Interface chemistry of a minibinder for arsenate reductase

The target is a bacterial arsenate reductase, an enzyme that converts arsenate to arsenite. Its sequence is: MSPCTIYHNPQCSTSRNALALMRERGVEPQIIEYLKTPPDRATLQSLIAASGRPVSDFVRRKEALFDELNLGGESVTDAERLDALAAHPRLLERPIVVTERGTRLGRPVDAVLDILPPTAA

The starting design is an 89-residue minibinder: QNFLNYLSPDEFYFYGYQEFLKFFEKLKKIMKKEDFEELERMEKEVEEKLKKLKEEGAPEDYIEDVENQLAMVRYYMREYRERERRRHQ

Co-folded model of the target and the binder:
Amino acid sequence: MSPCTIYHNPQCSTSRNALALMRERGVEPQIIEYLKTPPDRATLQSLIAASGRPVSDFVRRKEALFDELNLGGESVTDAERLDALAAHPRLLERPIVVTERGTRLGRPVDAVLDILPPTAA
Amino acid sequence: QNFLNYLSPDEFYFYGYQEFLKFFEKLKKIMKKEDFEELERMEKEVEEKLKKLKEEGAPEDYIEDVENQLAMVRYYMREYRERERRRHQ
Repeated sequence: MSPCTIYHNPQCSTSRNALALMRERGVEPQIIEYLKTPPDRATLQSLIAASGRPVSDFVRRKEALFDELNLGGESVTDAERLDALAAHPRLLERPIVVTERGTRLGRPVDAVLDILPPTAA
Repeated sequence: QNFLNYLSPDEFYFYGYQEFLKFFEKLKKIMKKEDFEELERMEKEVEEKLKKLKEEGAPEDYIEDVENQLAMVRYYMREYRERERRRHQ
């Protein structure tokens, strides 16, 4: 009944820690391994908008594709970044956490705490 | 190479999860006791751990985990200060 979701990469330490925080707060989320089940462009746009962070924060700079597609260029638009994210899921920064309280990019991981239930009394 | 002394990725996955849970439980106890001096000591300890890992050229996962630990301590230091402000209004 709590439609909490994490866009997750189990090979990513921060993504694993975010999931651990959710579970410690009593939340068992739907886990979307975005590399296997990539969100479409509309979903990405909605997630990023709900987060309140710029699109550029969701584009992984460490990927070779970042440089190959010139995604750091001064004239690159958010629409172009979003297109790249939709086309190349490995570019997507993670984790992205959604609860009834909001949406956060979990970087650094403490950002997730703001949208989790308080510690049980 | 320094990373030869570190756990394999699979070992680190399980070890790192348990260490994060232990760290988080420690933070919760400190906040329950309202012991800000202990939070400050913890911040310094984690900062030193992070510095050492970076100097050793530790794997990115190790560094990232400790960066997250530091972020968690600092989150609770802010929470403590907010609770103190509400008490003295």

The site on the target comprises a helix running from Ser13 to Arg25, a second helical stretch from Val109 to Asp114, and neighbouring loops bearing Gln11, Lys62 and Arg107. The binder faces it with its first and third helices. None of these binders has been made or assayed, so all structures and outcomes are computed. Each design mutates the baseline, the best design up to that point, and is compared with it.

(1) Lys28→His with Tyr75→Met comes out far behind in the prediction. In the baseline, binder Lys28 forms a salt bridge with target Glu24, and binder Tyr75 lies against target Asp110 and Leu113. Histidine is mostly uncharged and may not sustain the bridge, but the mutant cannot be placed reliably on the target.

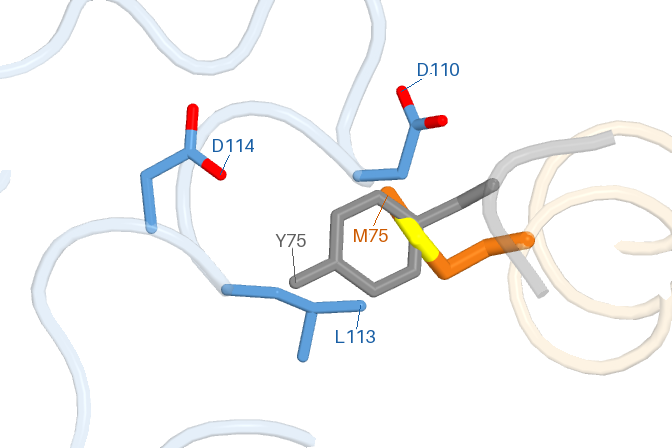
Tyr75→Met, with the old side chain in gray, the new one in orange and target Asp110, Leu113 and Asp114 in blue. Only one of the repeated predictions is pictured each time, with dashes for its possible hydrogen bonds; the text follows the consensus of the predictions, so the two can differ.

(2) With Leu21→Phe, Ala71→Lys and Arg78→Met, predicted affinity falls sharply. Originally, binder Leu21 touches target Glu24, Ala71 sits against target Pro108 and Asp110, and Arg78 pairs with that aspartate. The new arrangement is uncertain, although crowding at position 71 and the missing charge at 78 are plausible causes.

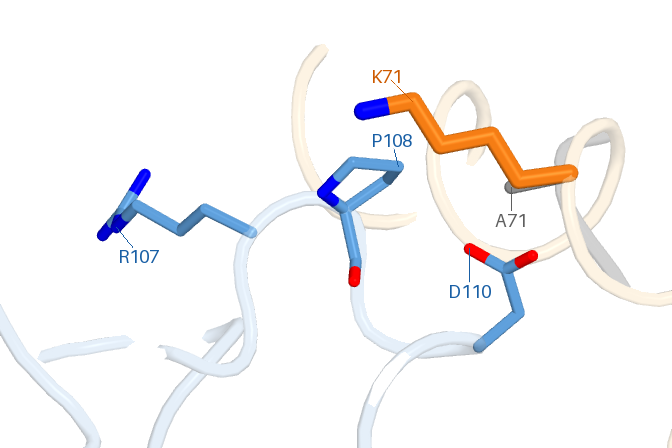
Ala71→Lys, superimposed on the baseline complex, beside target Arg107, Pro108 and Asp110.

(3) Glu25→Met and Asn68→Thr are predicted to impair binding severely. Binder Glu25 lies near the like-charged target Glu24, while binder Asn68 hydrogen-bonds to target Thr14 and the Val109 backbone. No dependable complex emerges. Since removing a repulsion should cost little, suspicion rests on the branched threonine, which may not reach asparagine's partners.

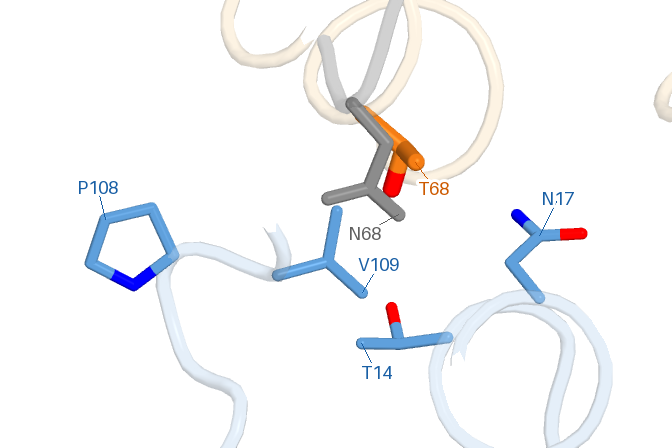
Asn68→Thr with target Thr14, Asn17, Pro108 and Val109.

(4) For Lys28→Leu with Glu60→Trp, predicted affinity is much lower. The original residues form salt bridges with target Glu24 and Lys62, respectively, which uncharged replacements cannot do. The mutant's position is unresolved, as is each mutation's share of the loss.

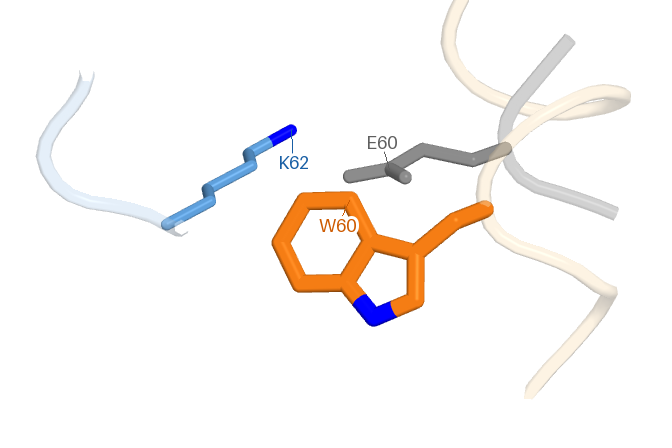
Glu60→Trp, overlaid on the baseline complex, near target Lys62.

(5) Glu60→Arg, Glu64→Asn and Asn68→Ser together come out far behind in the prediction. In the baseline, binder Glu64 hydrogen-bonds to target Thr14 and pairs with Arg107. The mutations remove its charge, shorten residue 68 and turn the partner of target Lys62 positive. Any of these could matter, and the modelled complex is too uncertain to separate them.

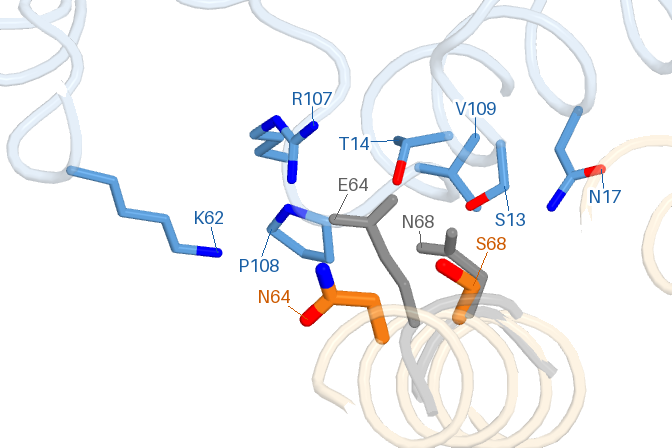
Asn68→Ser and Glu64→Asn among target residues including Thr14, Arg107 and Val109.

(6) Under Phe20→His and Leu21→Arg, predicted affinity falls steeply. Binder Phe20 covers target Asn17, Ala20 and Leu21, whereas histidine reaches only Ala20. Binder Arg21 finds no lasting partner in place of target Glu24, and binder Tyr17 and Ala71 lose contact with target Ala20 and Pro108, respectively. This face of the first helix appears to need nonpolar side chains.

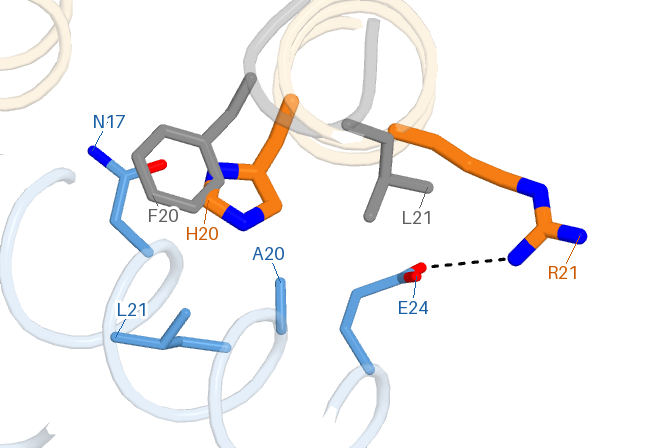
Phe20→His and Leu21→Arg opposite target Asn17, Ala20, Leu21 and Glu24.

(7) Tyr17→Val is predicted to improve binding and gives the new baseline. The tyrosine rests on target Ala20, but valine lies against target Arg16. Binder Phe20 gains contact with target Val109 and binder Tyr75 hydrogen-bonds to target Asp114, although binder Leu21 leaves target Glu24. The smaller side chain may let the helices settle more favorably.

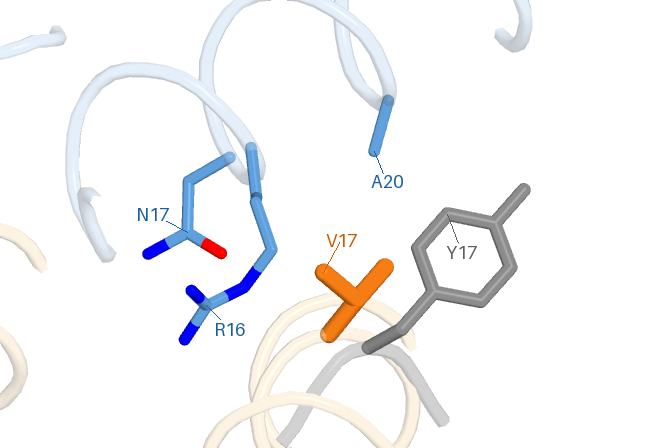
Tyr17→Val beside target Arg16, Asn17 and Ala20.

(8) With Phe12→Thr and Asp65→Ser, predicted affinity rises, and both are carried forward. Binder Phe12 only grazes target Ser13 and Arg16, and threonine makes no persistent contact. Binder Ser65, like the aspartate, hydrogen-bonds to target Ser13 and Asn17, now reaching Ser13 through its own backbone. Nearby, binder Asp61 gains hydrogen bonding to Ser13 and a salt bridge with target Arg16. These gains may outweigh reduced packing against target Lys62 and Pro108 and the loss of binder Asn68's bond to the target Val109 backbone.

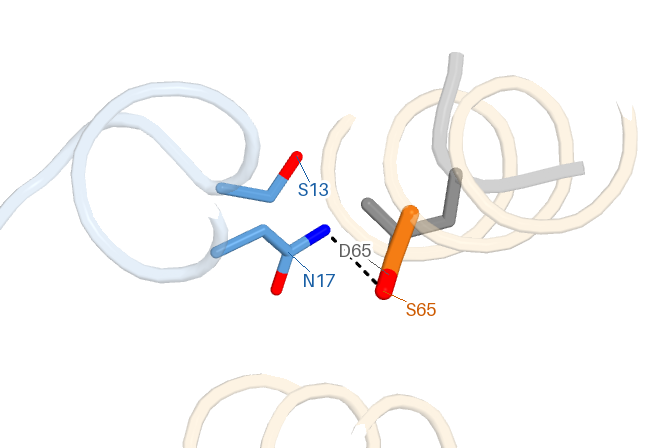
Asp65→Ser with target Ser13 and Asn17.

(9) Asn68→Ile with Tyr75→Phe is predicted to impair binding greatly. Isoleucine cannot reproduce the hydrogen bond from binder Asn68 to target Thr14, whereas phenylalanine retains the ring that meets target Asp110 and Leu113. Position 68 is thus the likelier cause, though there is no trustworthy structure to confirm it.

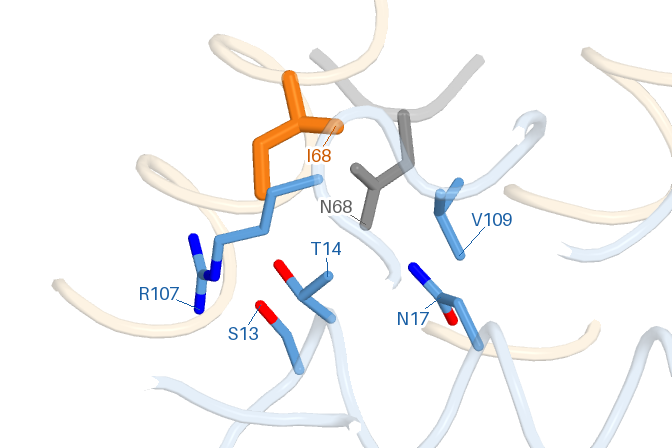
Asn68→Ile amid target Ser13, Thr14, Asn17, Arg107 and Val109.

(10) After Glu64→Arg, Tyr75→Phe and Arg78→Leu, predicted affinity is far lower. Binder Glu64 hydrogen-bonds to target Ser13 and Thr14 and pairs with Arg107, which an arginine would probably repel. Leucine also forfeits binder Arg78's salt bridge with target Asp110. Both explanations are tentative because the mutant has no well-defined placement.

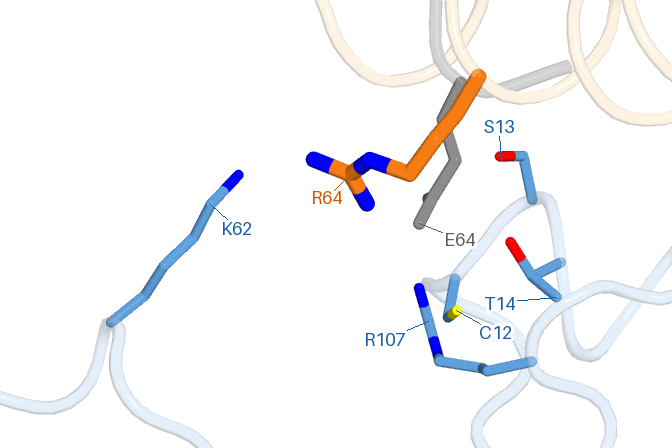
Glu64→Arg near target Ser13, Thr14, Lys62 and Arg107.

(11) Phe24→Leu, Glu64→Ala and Ser65→Asp leave predicted affinity about level, and the baseline stands. Leucine only brushes target Leu21 and Glu24, where phenylalanine packs, while aspartate preserves the bonds to target Ser13 and Asn17. Alanine gives up binder Glu64's hydrogen bonds and its bridge to target Arg107, so these seem dispensable, at least with an acidic residue restored next door.

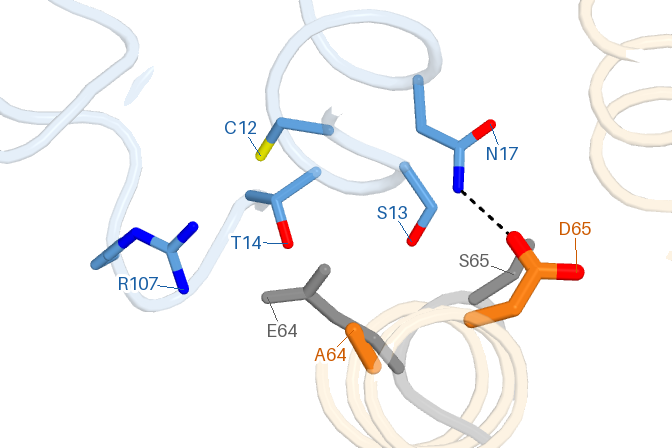
Glu64→Ala and Ser65→Asp with target Ser13, Thr14, Asn17 and Arg107.

(12) Tyr13→Lys, Tyr75→Arg and Glu79→Arg come out ahead in the prediction, and all enter the baseline. Binder Lys13 stays against target Arg16 and adds hydrogen bonds to it and to Gln11. Binder Arg75 keeps tyrosine's packing against target Asp110 and Leu113 while forming salt bridges with Asp110 and Asp114. Residue 79 has no stable partner before or after. Positive charge plausibly suits this acidic patch, but no mutation can be credited alone.

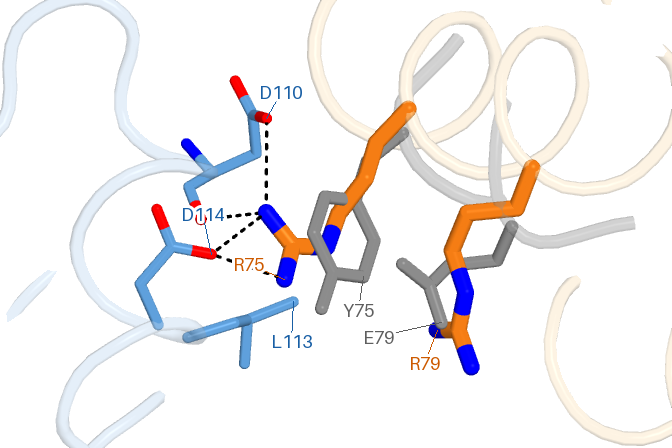
Tyr75→Arg and Glu79→Arg facing target Asp110, Leu113 and Asp114.

(13) Lys13→Phe with Asp61→Glu comes out roughly even in the prediction and is not retained. Phenylalanine contacts target Gln11 and Arg16 without lysine's hydrogen bonds. Binder Glu61 loses the bridge to target Arg16 but touches Cys12 and bonds further with Ser13, and binder Glu64 gains a bond to the target Thr14 backbone. Gains and losses may cancel.

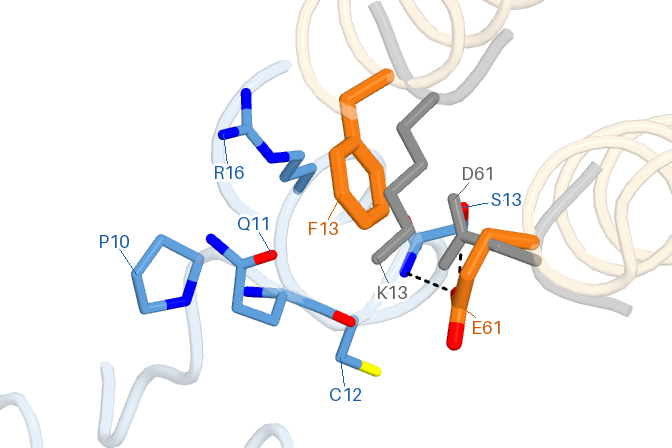
Asp61→Glu and Lys13→Phe around target Gln11, Cys12, Ser13 and Arg16.

(14) Glu25→Lys leaves predicted affinity essentially unchanged, so the glutamate stays. Lysine removes the like charge near target Glu24 but forms no lasting contact, which suggests that the repulsion costs little.

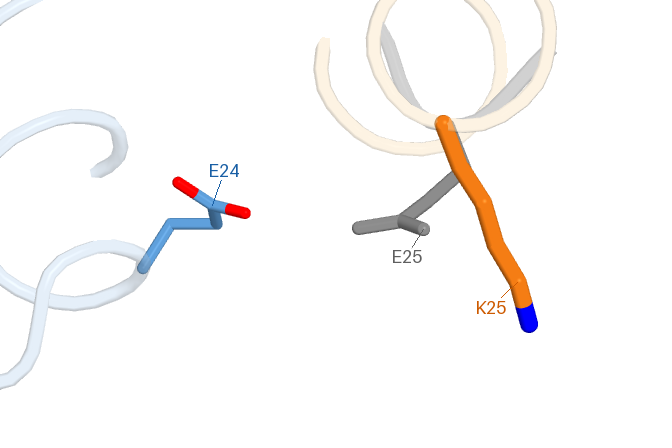
Glu25→Lys near target Glu24.

(15) With Thr12→Leu and Arg81→Glu, predicted affinity is higher, and both are kept. Neither position, in the first and third helices respectively, engages the target steadily before or after. Binder Glu64 gains a hydrogen bond to the target Thr14 backbone, but the contacts otherwise leave the result unexplained.

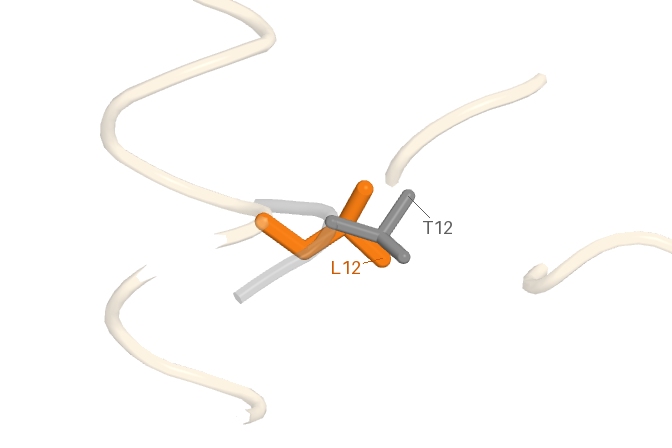
Thr12→Leu, with no target residue close enough to be drawn.

(16) Lys28→Phe and Ser65→Gly make predicted affinity fall a long way, and neither is adopted. Phenylalanine loses the salt bridge with target Glu24, from which binder Phe24 also separates. Glycine scarcely meets target Ser13, loses the hydrogen bonds to it and Asn17, and may loosen the helix. New contacts elsewhere, including binder Tyr76 with target Asp110, apparently do not compensate.

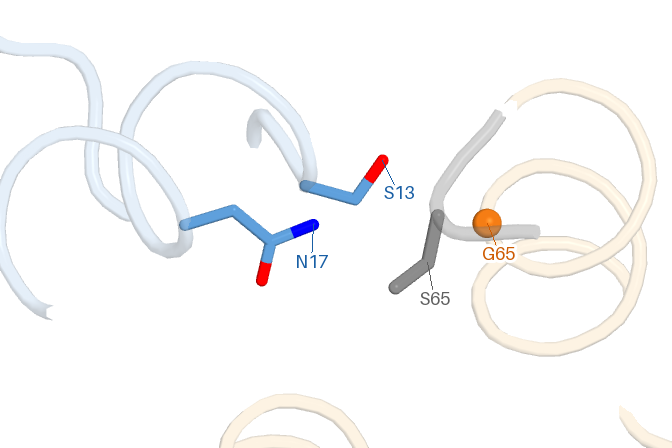
Ser65→Gly beside target Ser13 and Asn17.

Design 15 is the best overall, with a confidently modelled interface and a predicted affinity far higher than at the start. It carries Phe12→Leu, Tyr13→Lys, Tyr17→Val, Asp65→Ser, Tyr75→Arg, Glu79→Arg and Arg81→Glu, giving the sequence: QNFLNYLSPDELKFYGVQEFLKFFEKLKKIMKKEDFEELERMEKEVEEKLKKLKEEGAPEDYIESVENQLAMVRRYMRRYEERERRRHQ

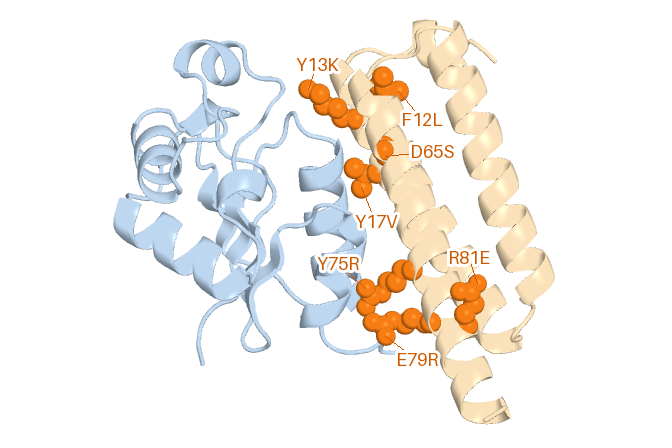
The final complex, with the target in pale blue, the binder in pale orange and side chains that differ from the start as orange spheres.

The predictions favor a nonpolar centre, where binder Phe20, Phe24 and Met72 together cover target Leu21, Val109 and Leu113, with a compact valine at binder position 17. Beside this, they favor hydrogen-bonding side chains at binder positions 61, 65 and 68 for target Ser13, Thr14 and Asn17. The target's acidic residues are matched by positive ones: binder Lys28 for Glu24, and binder Arg75 and Arg78 for the Asp110 and Asp114 patch, joined by Arg79 in the final model.

Binder positions 13, 24, 25 and 61 tolerate some change, and position 64 accepts alanine in one combination. By contrast, every design replacing binder Lys28, Asn68 or Arg78 comes out far behind in the prediction, though always alongside other mutations. With the same caveat, the predictions favor avoiding polar residues at binder positions 20 and 21, glycine at 65, and positive charges facing target Lys62 and Arg107.